The target was a sulfur transfer protein involved in thiamine biosynthesis, from Halobacteria.

Target sequence: MRVTVDVKGETTHEIDLEELGTAGGSGGRSEPTYADLLGAVDLSPHEVSVLVDGRPVPEDQPVDSDEVTVLRLIKGGAA

Starting antibody Fv, numbered sequentially along each chain: VH: QVQLQESGPGLVKPSETLSLTCSVSGASISNGYDIWIRQPAGKGLEWIGRFQVGGKTYYNPSLRSRVTMSVDTSKNQFSLKLTSVTAADTAVYYCARLSVDYETYYGDYYWGQGTLVTVSS VL: DIQMTQSPATLSASVGDRVSITCRASQSISSFLAWYQQKPGKAPKLLIYKASNLQSGVPSRFSGSGSGSEFTLTISSLQPDDFAIYYCQQHRGYYLTFGQGTKVEIK

Predicted complex (target, then binder):
């Protein structure tokens, strides 16, 4: 499954979830999380808000959408 | 302007539960991250945890077995509970939050003034 | 678990001095580091985010540098208002940690 990750006001990434499972080196896991998706675009869960359909999602939840919006919040620091 | 204010008992007996509430004005608590940080007298800052409505809660591993954070969106408040307290839990407790405006893609970080909690008989 | 070590613990300096504070991480944190200033009886105030970006309203004499595991906060010309305790904070992992603090005091 390919996921479009729109980092608002910056750029859009196309991430292949199967490559994340393989590149992660964890083996056996085929369901990357939103935290794994953020790692692929070099972002910390503490400095962004991850949105699906305009609503925040748990970072440890498996990715279940092909369209993800990321709001970078670094001007207000990290939580 | 976003403002945060801690409230709760300033004195807690050993072995009891420390309970604090942070009241938020000027922004919706449903957007962003809710944070607790503490500072023992004359010591450094210790991050307690982070809560996000609809997101994951993360706790400092050294406190995880004793700490719970929660939110009451109807009152625009978030809370901390720390169980089985000892004198080592005496500290100034700060609430903080990263408030987010999803229409403008702007977030900013806000702190409360801090409240001293003393653990003593 | 990522540990942050600041040096020096205390820094004595005069108004007008250029001072630097170093923060080291026990493992790489990329640029996921913030710097805070705290004055007595006050909450910490964010100075620098993402290792090198100046927070709005912070004087330009403050600057941050570094990436990976070593970071520096620099005050180019120390002012009376700058005598405070400074903390670094990493946010790479799932758990945030602060450095132990650096007190900047009048010589």
């Amino acid at each position: 499954m390919r996921v479009t990750v729109d980092v608002k006001g910056e750029t859009t990434h196309e991430i292949d979830l199967e490559e994340l499972g393989t590149a992660g080196g964890s083996g056996g896991r085929s369901e990357p999380t939103y935290a794994d998706l953020l790692g692929a675009v070099d972002l910390s869960p503490h400095e962004v808000s991850v949105l699906v359909d305009g609503r925040p999602v748990p970072e440890d939840q498996p990715v279940d959408s092909d369209e993800v919006t990321v709001l970078r919040l670094i001007k207000g620091g990290a939580a | 302007q976003v403002q945060l204010q801690e409230s709760g008992p300033g004195l807690v007996k050993p072995s009891e539960t420390l309970s604090l509430t942070c009241s938020v004005s000027g922004a919706s608590i449903s957007n962003g991250y809710d944070i607790w940080i503490r500072q023992p007298a004359g010591k450094g800052l210790e991050w307690i945890g982070r809560f996000q409505v609809g997101g994951k809660t993360y706790y400092n591993p050294s406190l995880r077995s004793r700490v719970t954070m929660s939110v009451d969106t109807s009152k625009n408040q978030f809370s901390l509970k720390l169980t089985s307290v000892t004198a080592a839990d005496t500290a100034v407790y700060y609430c903080a939050r990263l408030s987010v405006d999803y229409e403008t893609y702007y977030g900013d970080y806000y702190w409360g003034q801090g409240t001293l909690v003393t653990v003593s008989s | 678990d990522i540990q942050m070590t600041q040096s020096p613990a205390t820094l004595s300096a005069s108004v007008g001095d250029r001072v630097s504070i170093t923060c080291r991480a026990s493992q790489s944190i990329s640029s996921f580091l913030a710097w805070y200033q705290q004055k007595p009886g006050k909450a910490p105030k964010l100075l620098i985010y993402k290792a090198s970006n100046l927070q709005s309203g912070v004087p330009s004499r403050f600057s941050g540098s570094g990436s990976g595991s070593e970071f520096t906060l620099t005050i180019s010309s120390l002012q009376p208002d700058d005598f405070a305790i400074y903390y670094c904070q990493q946010h790479r992992g799932y758990y945030l940690t602060f450095g132990q603090g650096t007190k900047v005091e009048i010589k």

Every structure and binding outcome here was computed from a modeled interface, not measured.

The first candidate changed VH arginine 50 to glutamine and VH tyrosine 102 to arginine, and the predicted call was reduced binding. Neither the starting design nor this CDR-H2 and CDR-H3 variant could be placed reliably on the target, so no contacts explained the decline. The starting design remained the incumbent.

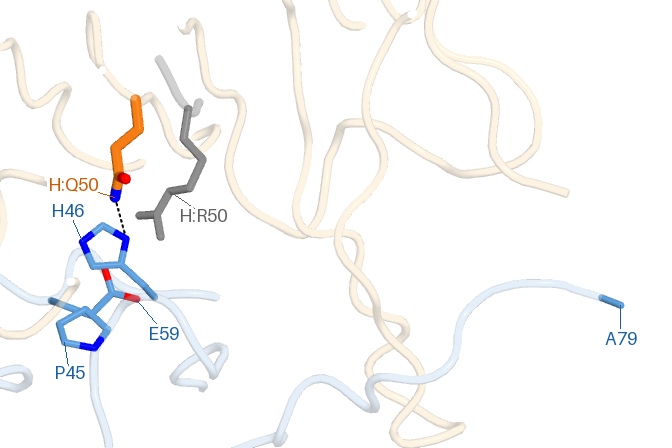
VH arginine 50 (gray) to glutamine (orange), with target Pro45, His46 and Glu59 in blue. The close-ups each come from a single predicted structure, whose polar contacts are dashed; the discussion ignores those that don't recur across predictions.

The model suggested that VH leucine 98 to phenylalanine, with VL leucine 96 to phenylalanine, left affinity about where it was. With larger hydrophobic side chains in both CDR3 loops, the binding position was still uncertain, and neither change was kept.

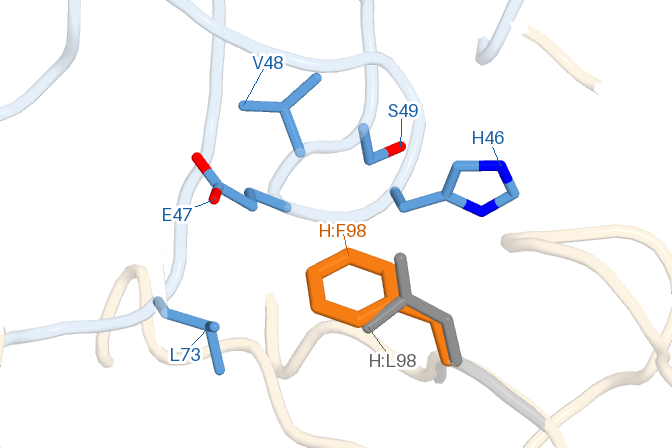
VH leucine 98 to phenylalanine near target His46 and Leu73, with the old binder laid onto the new pose.

Against the target, VL tyrosine 49 to isoleucine and VL glutamine 55 to methionine made for a better predicted binder. A defined complex emerged, with framework VL Ile49 against target Ile74 and VL Met55, in CDR-L2, against target Ile74 and Lys75. Nonpolar side chains plausibly suited that isoleucine and the lysine's carbon chain. The pair became the incumbent, though their separate contributions were unknown.

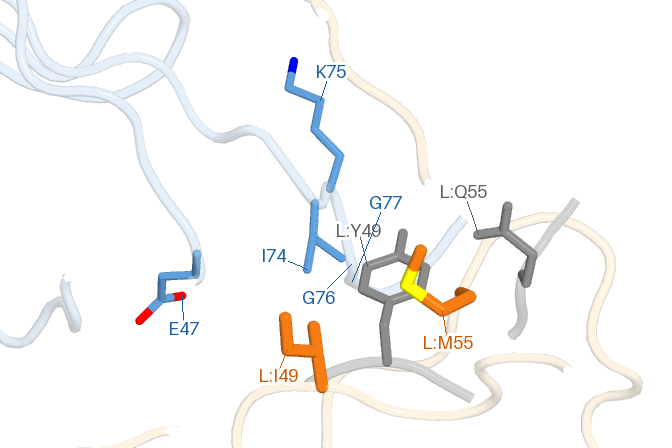
VL tyrosine 49 to isoleucine and glutamine 55 to methionine, beside target Ile74, Lys75 and Gly76.

From what the model said, VH tyrosine 33 to histidine likely enhanced binding. This CDR-H1 residue kept its hydrogen bonds to the backbone of target Pro45 and Val48 and its packing against His46 and Leu73. It gave up packing on target Val48 and a hydrogen bond to Glu59. The smaller polar ring may have fitted more comfortably, and it was carried forward.

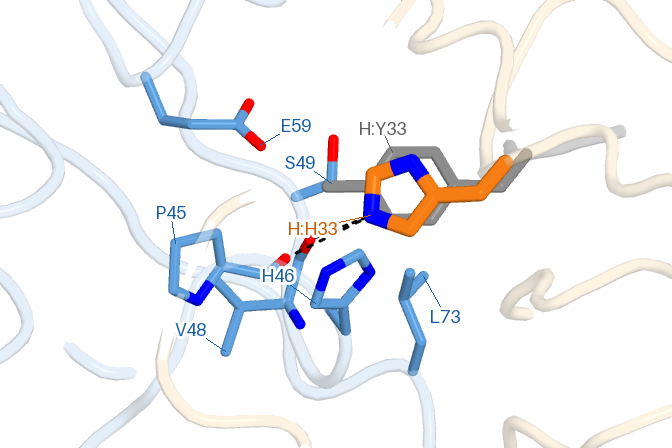
VH tyrosine 33 to histidine, among target Pro45, His46, Val48, Glu59 and Leu73.

The prediction for returning VH histidine 33 to tyrosine while changing VL leucine 96 to alanine was a large setback. VH Tyr33 now engaged only target Pro45, and VL Ala96, in CDR-L3, scarcely reached target His46, which the leucine had covered. Histidine had already outperformed tyrosine, and the lost packing probably added to the cost.

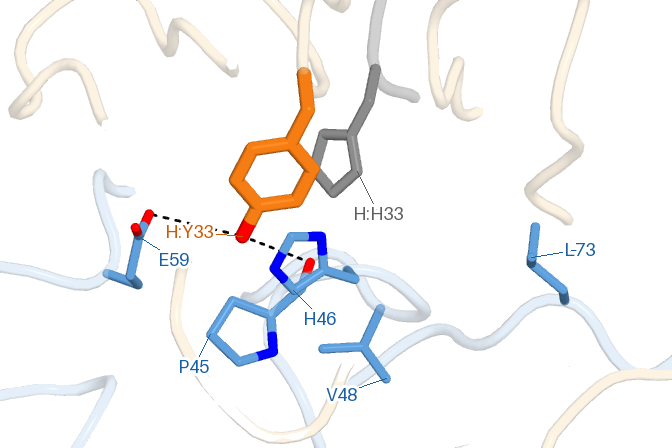
VH histidine 33 to tyrosine, with target Pro45, His46, Val48 and Leu73.

Next came VH histidine 33 to isoleucine with VL asparagine 53 to tyrosine, and the predicted call was sharply reduced binding. Isoleucine's side chain cannot form hydrogen bonds, and those to target Pro45 and Val48 disappeared. VL Tyr53 found packing against target Arg72 and Ala79, but the binder shifted and VH Lys56 lost its salt bridge to target Asp60.

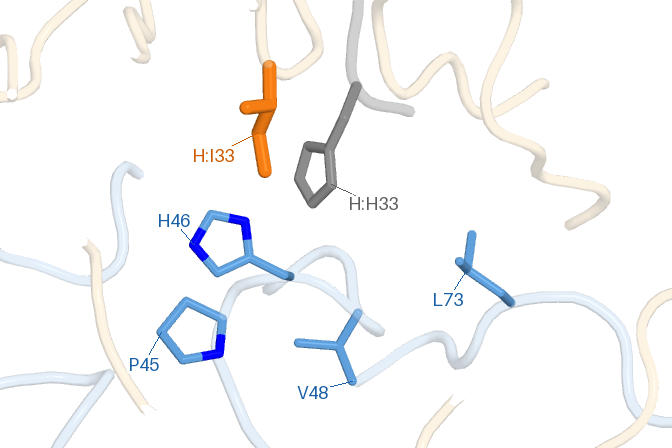
VH histidine 33 to isoleucine, with target Pro45, His46, Val48 and Leu73.

The model suggested that VL leucine 54 to histidine and VL histidine 91 to tyrosine left affinity essentially unchanged. VL His54 made a backbone hydrogen bond to target Gly77. In CDR-L3, VL Tyr91 traded a side-chain hydrogen bond to target Ser44 for packing, while retaining the backbone bond. Gains and losses may have balanced, and the incumbent stayed.

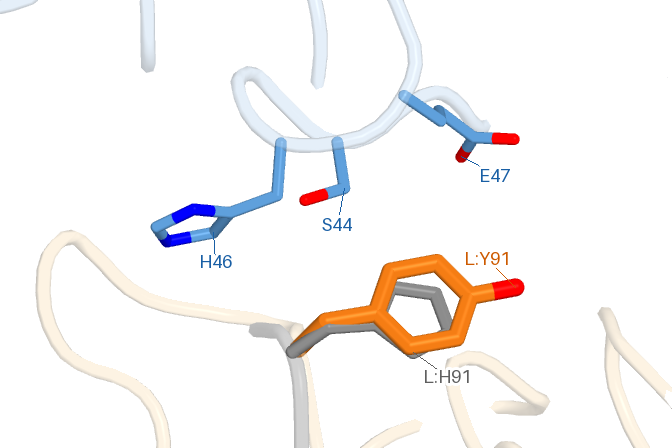
VL histidine 91 to tyrosine, beside target Ser44, His46 and Glu47.

VH tyrosine 58 to histidine and VH tyrosine 105 to glutamate made for a worse predicted binder. VH Glu105 gained a salt bridge to target Lys8. However, VH His58 kept only a hydrogen bond to target Asp60, losing the packing on Glu59 and Asp60, and VH His33 released target Val48 and Leu73. The new charge pair apparently could not offset these losses.

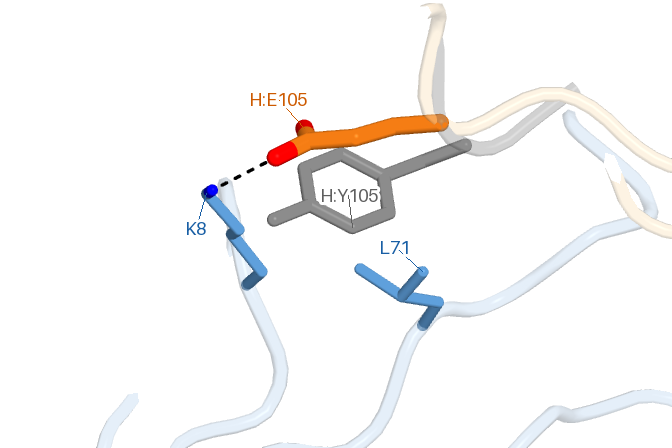
VH tyrosine 105 to glutamate near target Lys8 and Leu71, with the old binder laid onto the new pose.

According to the model, VH arginine 50 to histidine with VL tyrosine 94 to serine likely diminished binding greatly. VH Arg50 had formed a hydrogen bond to target His46 and a salt bridge to Glu59, and VL Tyr94 had rested against target Ala35, Glu59 and Asp60. The candidate had no reliable placement, perhaps partly because the shorter, mostly neutral histidine could not replace arginine's reach and charge.

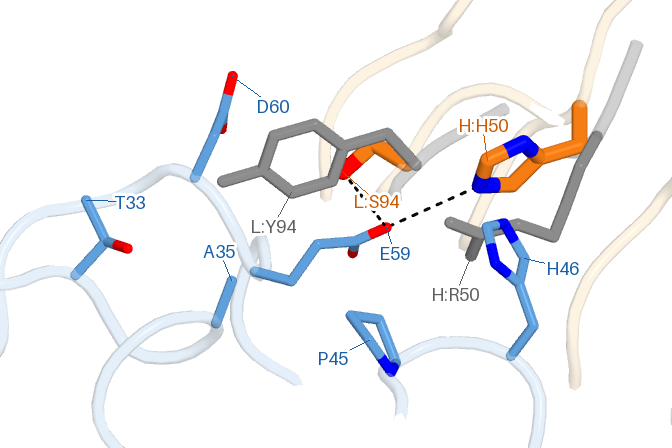
VH arginine 50 to histidine and VL tyrosine 94 to serine, with target Ala35, His46, Glu59 and Asp60.

For VL phenylalanine 32 to serine, the prediction was a major setback. The CDR-L1 ring had lain across target Asp42, Leu43 and Ser44, whereas serine only grazed target Glu47. VH His33 and VH Lys56 also lost contacts while VH Tyr102 gained some, suggesting that the ring helped orient the whole Fv.

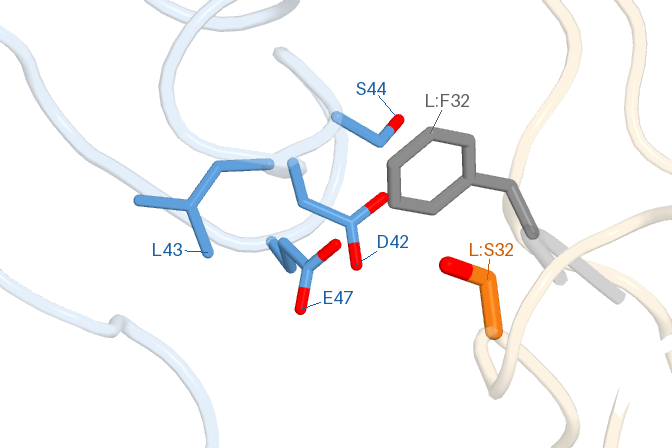
VL phenylalanine 32 to serine, with target Asp42, Leu43, Ser44 and Glu47.

Changing VH glutamine 52 to valine drew a predicted call of much weaker binding. In this incumbent, the CDR-H2 glutamine formed a hydrogen bond to the backbone of target Val57. Valine, lacking the amide, merely brushed target Pro58 and Glu59, and the backbone bond between VH Asp108 and target Leu73 also vanished. Losing those bonds plausibly explained the drop.

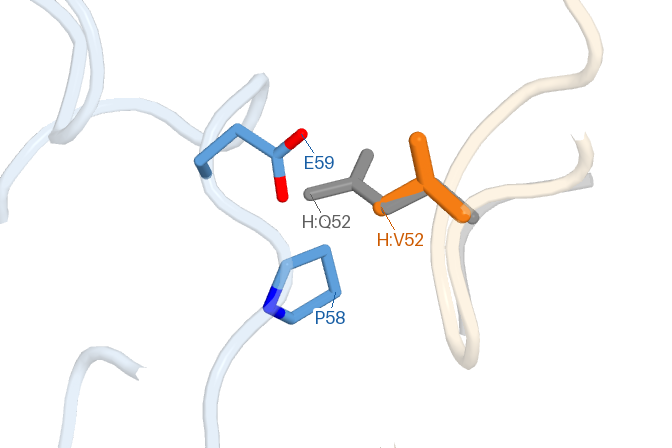
VH glutamine 52 to valine near target Pro58 and Glu59, with the old binder laid onto the new pose.

The model suggested that VL histidine 91 to tyrosine, now with VL tyrosine 94 to arginine, left affinity higher than before. VL Tyr91 packed against target Ser44 and His46, while VL Arg94 kept the backbone bond to target His46 but shed the tyrosine's packing. VL Ile49 and VL Met55 gained contact along target Lys75 and Gly76, so VL may have seated better overall. Both changes entered the incumbent.

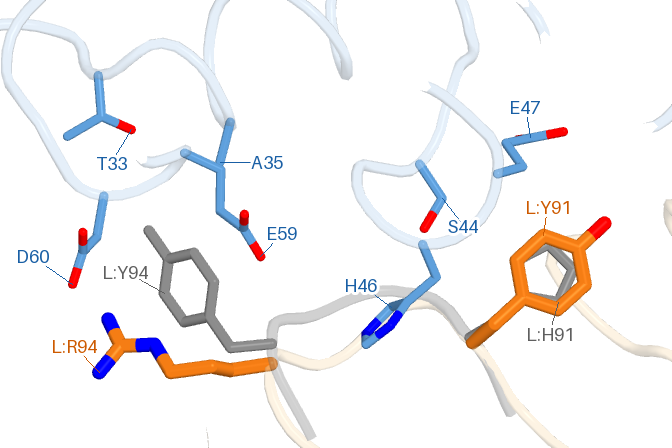
VL histidine 91 to tyrosine and tyrosine 94 to arginine, with target Ser44, His46, Glu59 and Asp60.

Against the target, VH histidine 33 to leucine and VL isoleucine 49 to proline made for a weaker modeled binder. Leucine touched target His46 and Leu73 but, like isoleucine earlier, could not bond to the target backbone. VL Pro49 contacted target Ile74 instead of Kys75 and Gly76. Either change could have contributed.

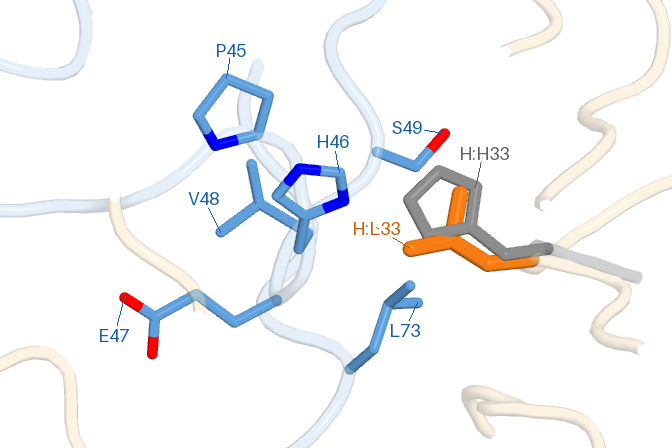
VH histidine 33 to leucine, among target Pro45, His46, Val48 and Leu73.

From what the model said, VH tyrosine 58 to isoleucine likely had little effect on binding. The CDR-H2 tyrosine's hydrogen bonds and packing with target Glu59 and Asp60 gave way to a faint touch on Glu59. The contacts did not explain this tolerance, and the incumbent kept tyrosine.

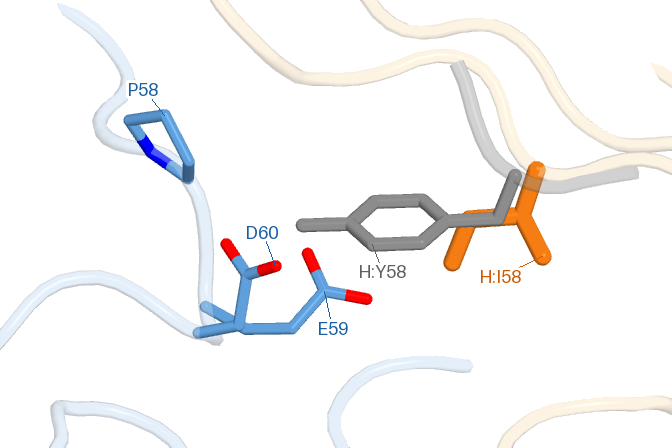
VH tyrosine 58 to isoleucine, beside target Pro58, Glu59 and Asp60.

VH arginine 50 to threonine with VL tyrosine 95 to valine amounted to a predicted setback. Neither new residue held a steady contact. Since VL Tyr95 had only skimmed target His46, the likelier cause was losing the arginine's bonds to target His46 and Glu59, although neither change was tested alone.

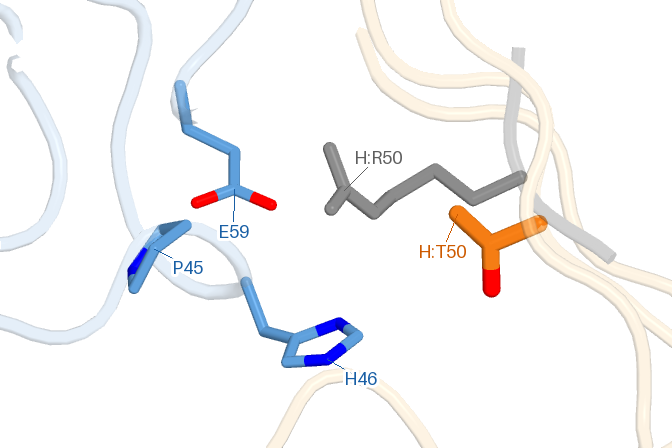
VH arginine 50 to threonine, with target Pro45, His46 and Glu59.

VL leucine 54 to histidine was then tried alone, and the predicted call was no real change in binding. Both residues bonded to target Gly77 backbone to backbone, which probably made the side chain's identity unimportant. Leucine stayed.

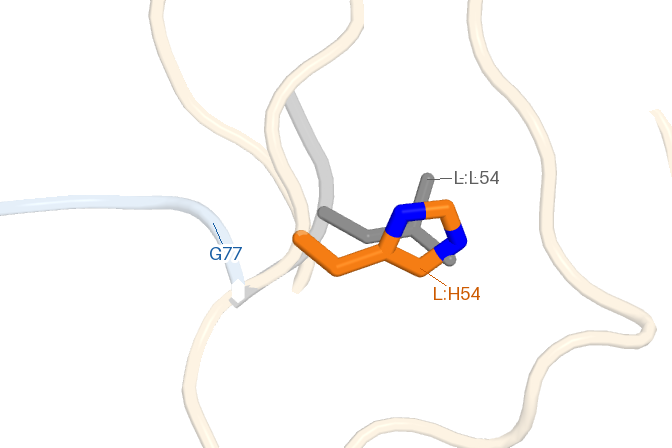
VL leucine 54 to histidine, beside target Gly77.

The model suggested that VH tyrosine 102 to proline and VH tyrosine 105 to leucine raised affinity. Both tyrosines had leaned on target Leu71. Afterward, VH Pro102 made no lasting contact and VH Leu105 retained only the packing on target Lys8. Contacts did not account for the gain, though proline may have stiffened CDR-H3 in a useful shape. This candidate became the incumbent.

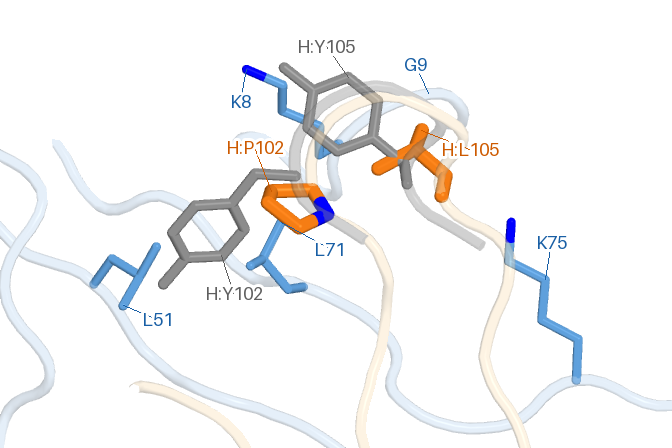
VH tyrosine 102 to proline and tyrosine 105 to leucine, with target Lys8, Leu51 and Leu71.

VH glutamine 52 to valine with VH glycine 54 to arginine made for a roughly unchanged predicted binder. Valine weakened the contact with target Pro56, and VH Arg54 sat near the like-charged target Arg55. Valine may have cost less than before because this incumbent's glutamine no longer bonded to target Val57, though the paired change left that uncertain. Neither was kept.

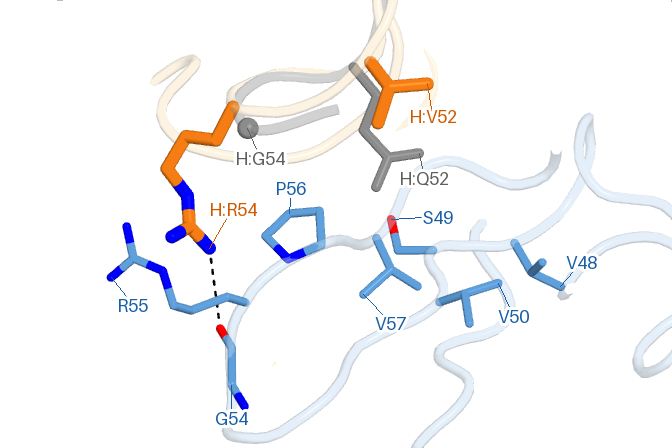
VH glutamine 52 to valine and glycine 54 to arginine, with target Arg55, Pro56 and Val57.

The best design carried VH His33, Pro102 and Leu105 with VL Ile49, Met55, Tyr91 and Arg94. It had a confidently modeled interface and was predicted to bind far better than the start.

Final sequence: VH: QVQLQESGPGLVKPSETLSLTCSVSGASISNGHDIWIRQPAGKGLEWIGRFQVGGKTYYNPSLRSRVTMSVDTSKNQFSLKLTSVTAADTAVYYCARLSVDPETLYGDYYWGQGTLVTVSS VL: DIQMTQSPATLSASVGDRVSITCRASQSISSFLAWYQQKPGKAPKLLIIKASNLMSGVPSRFSGSGSGSEFTLTISSLQPDDFAIYYCQQYRGRYLTFGQGTKVEIK

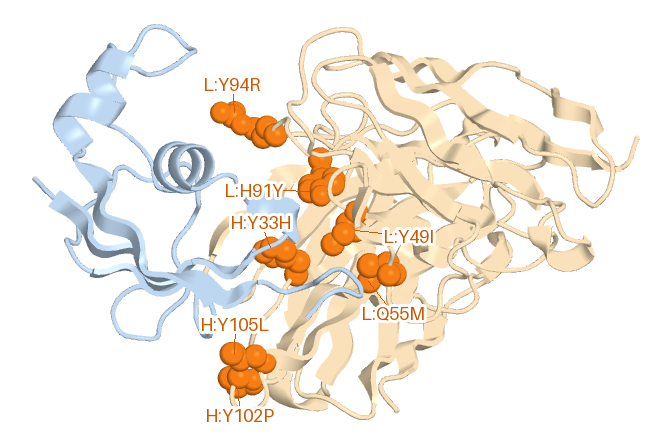
The final complex, with the target pale blue, the binder pale orange and the changed side chains as orange spheres.

Overall, the predictions favored a binder that surrounded the target's Asp42 to Val48 stretch. That meant histidine at VH 33 for bonds to the target backbone, arginine at VH 50 to reach target His46 and Glu59, aromatic rings at VL 32 and 91, and leucine's bulk at VL 96. Along target Leu71 to Gly76, they favored nonpolar packing from VL Ile49 and Met55, alongside VH Leu98 and Val100. VH Lys56 and VL Lys50 supplied positive partners for target Asp60 and Asp42. VL Tyr91 with Arg94, and VH Pro102 with Leu105, were supported only as pairs, while VH 58 and VL 54 each tolerated a substitution.

The predictions disfavored serine at VL 32, removing the VH Gln52 amide while it bonded to the target backbone, and candidates that replaced VH Arg50 or put aliphatic side chains at VH 33. They generally favored preserving these anchors over adding contacts elsewhere.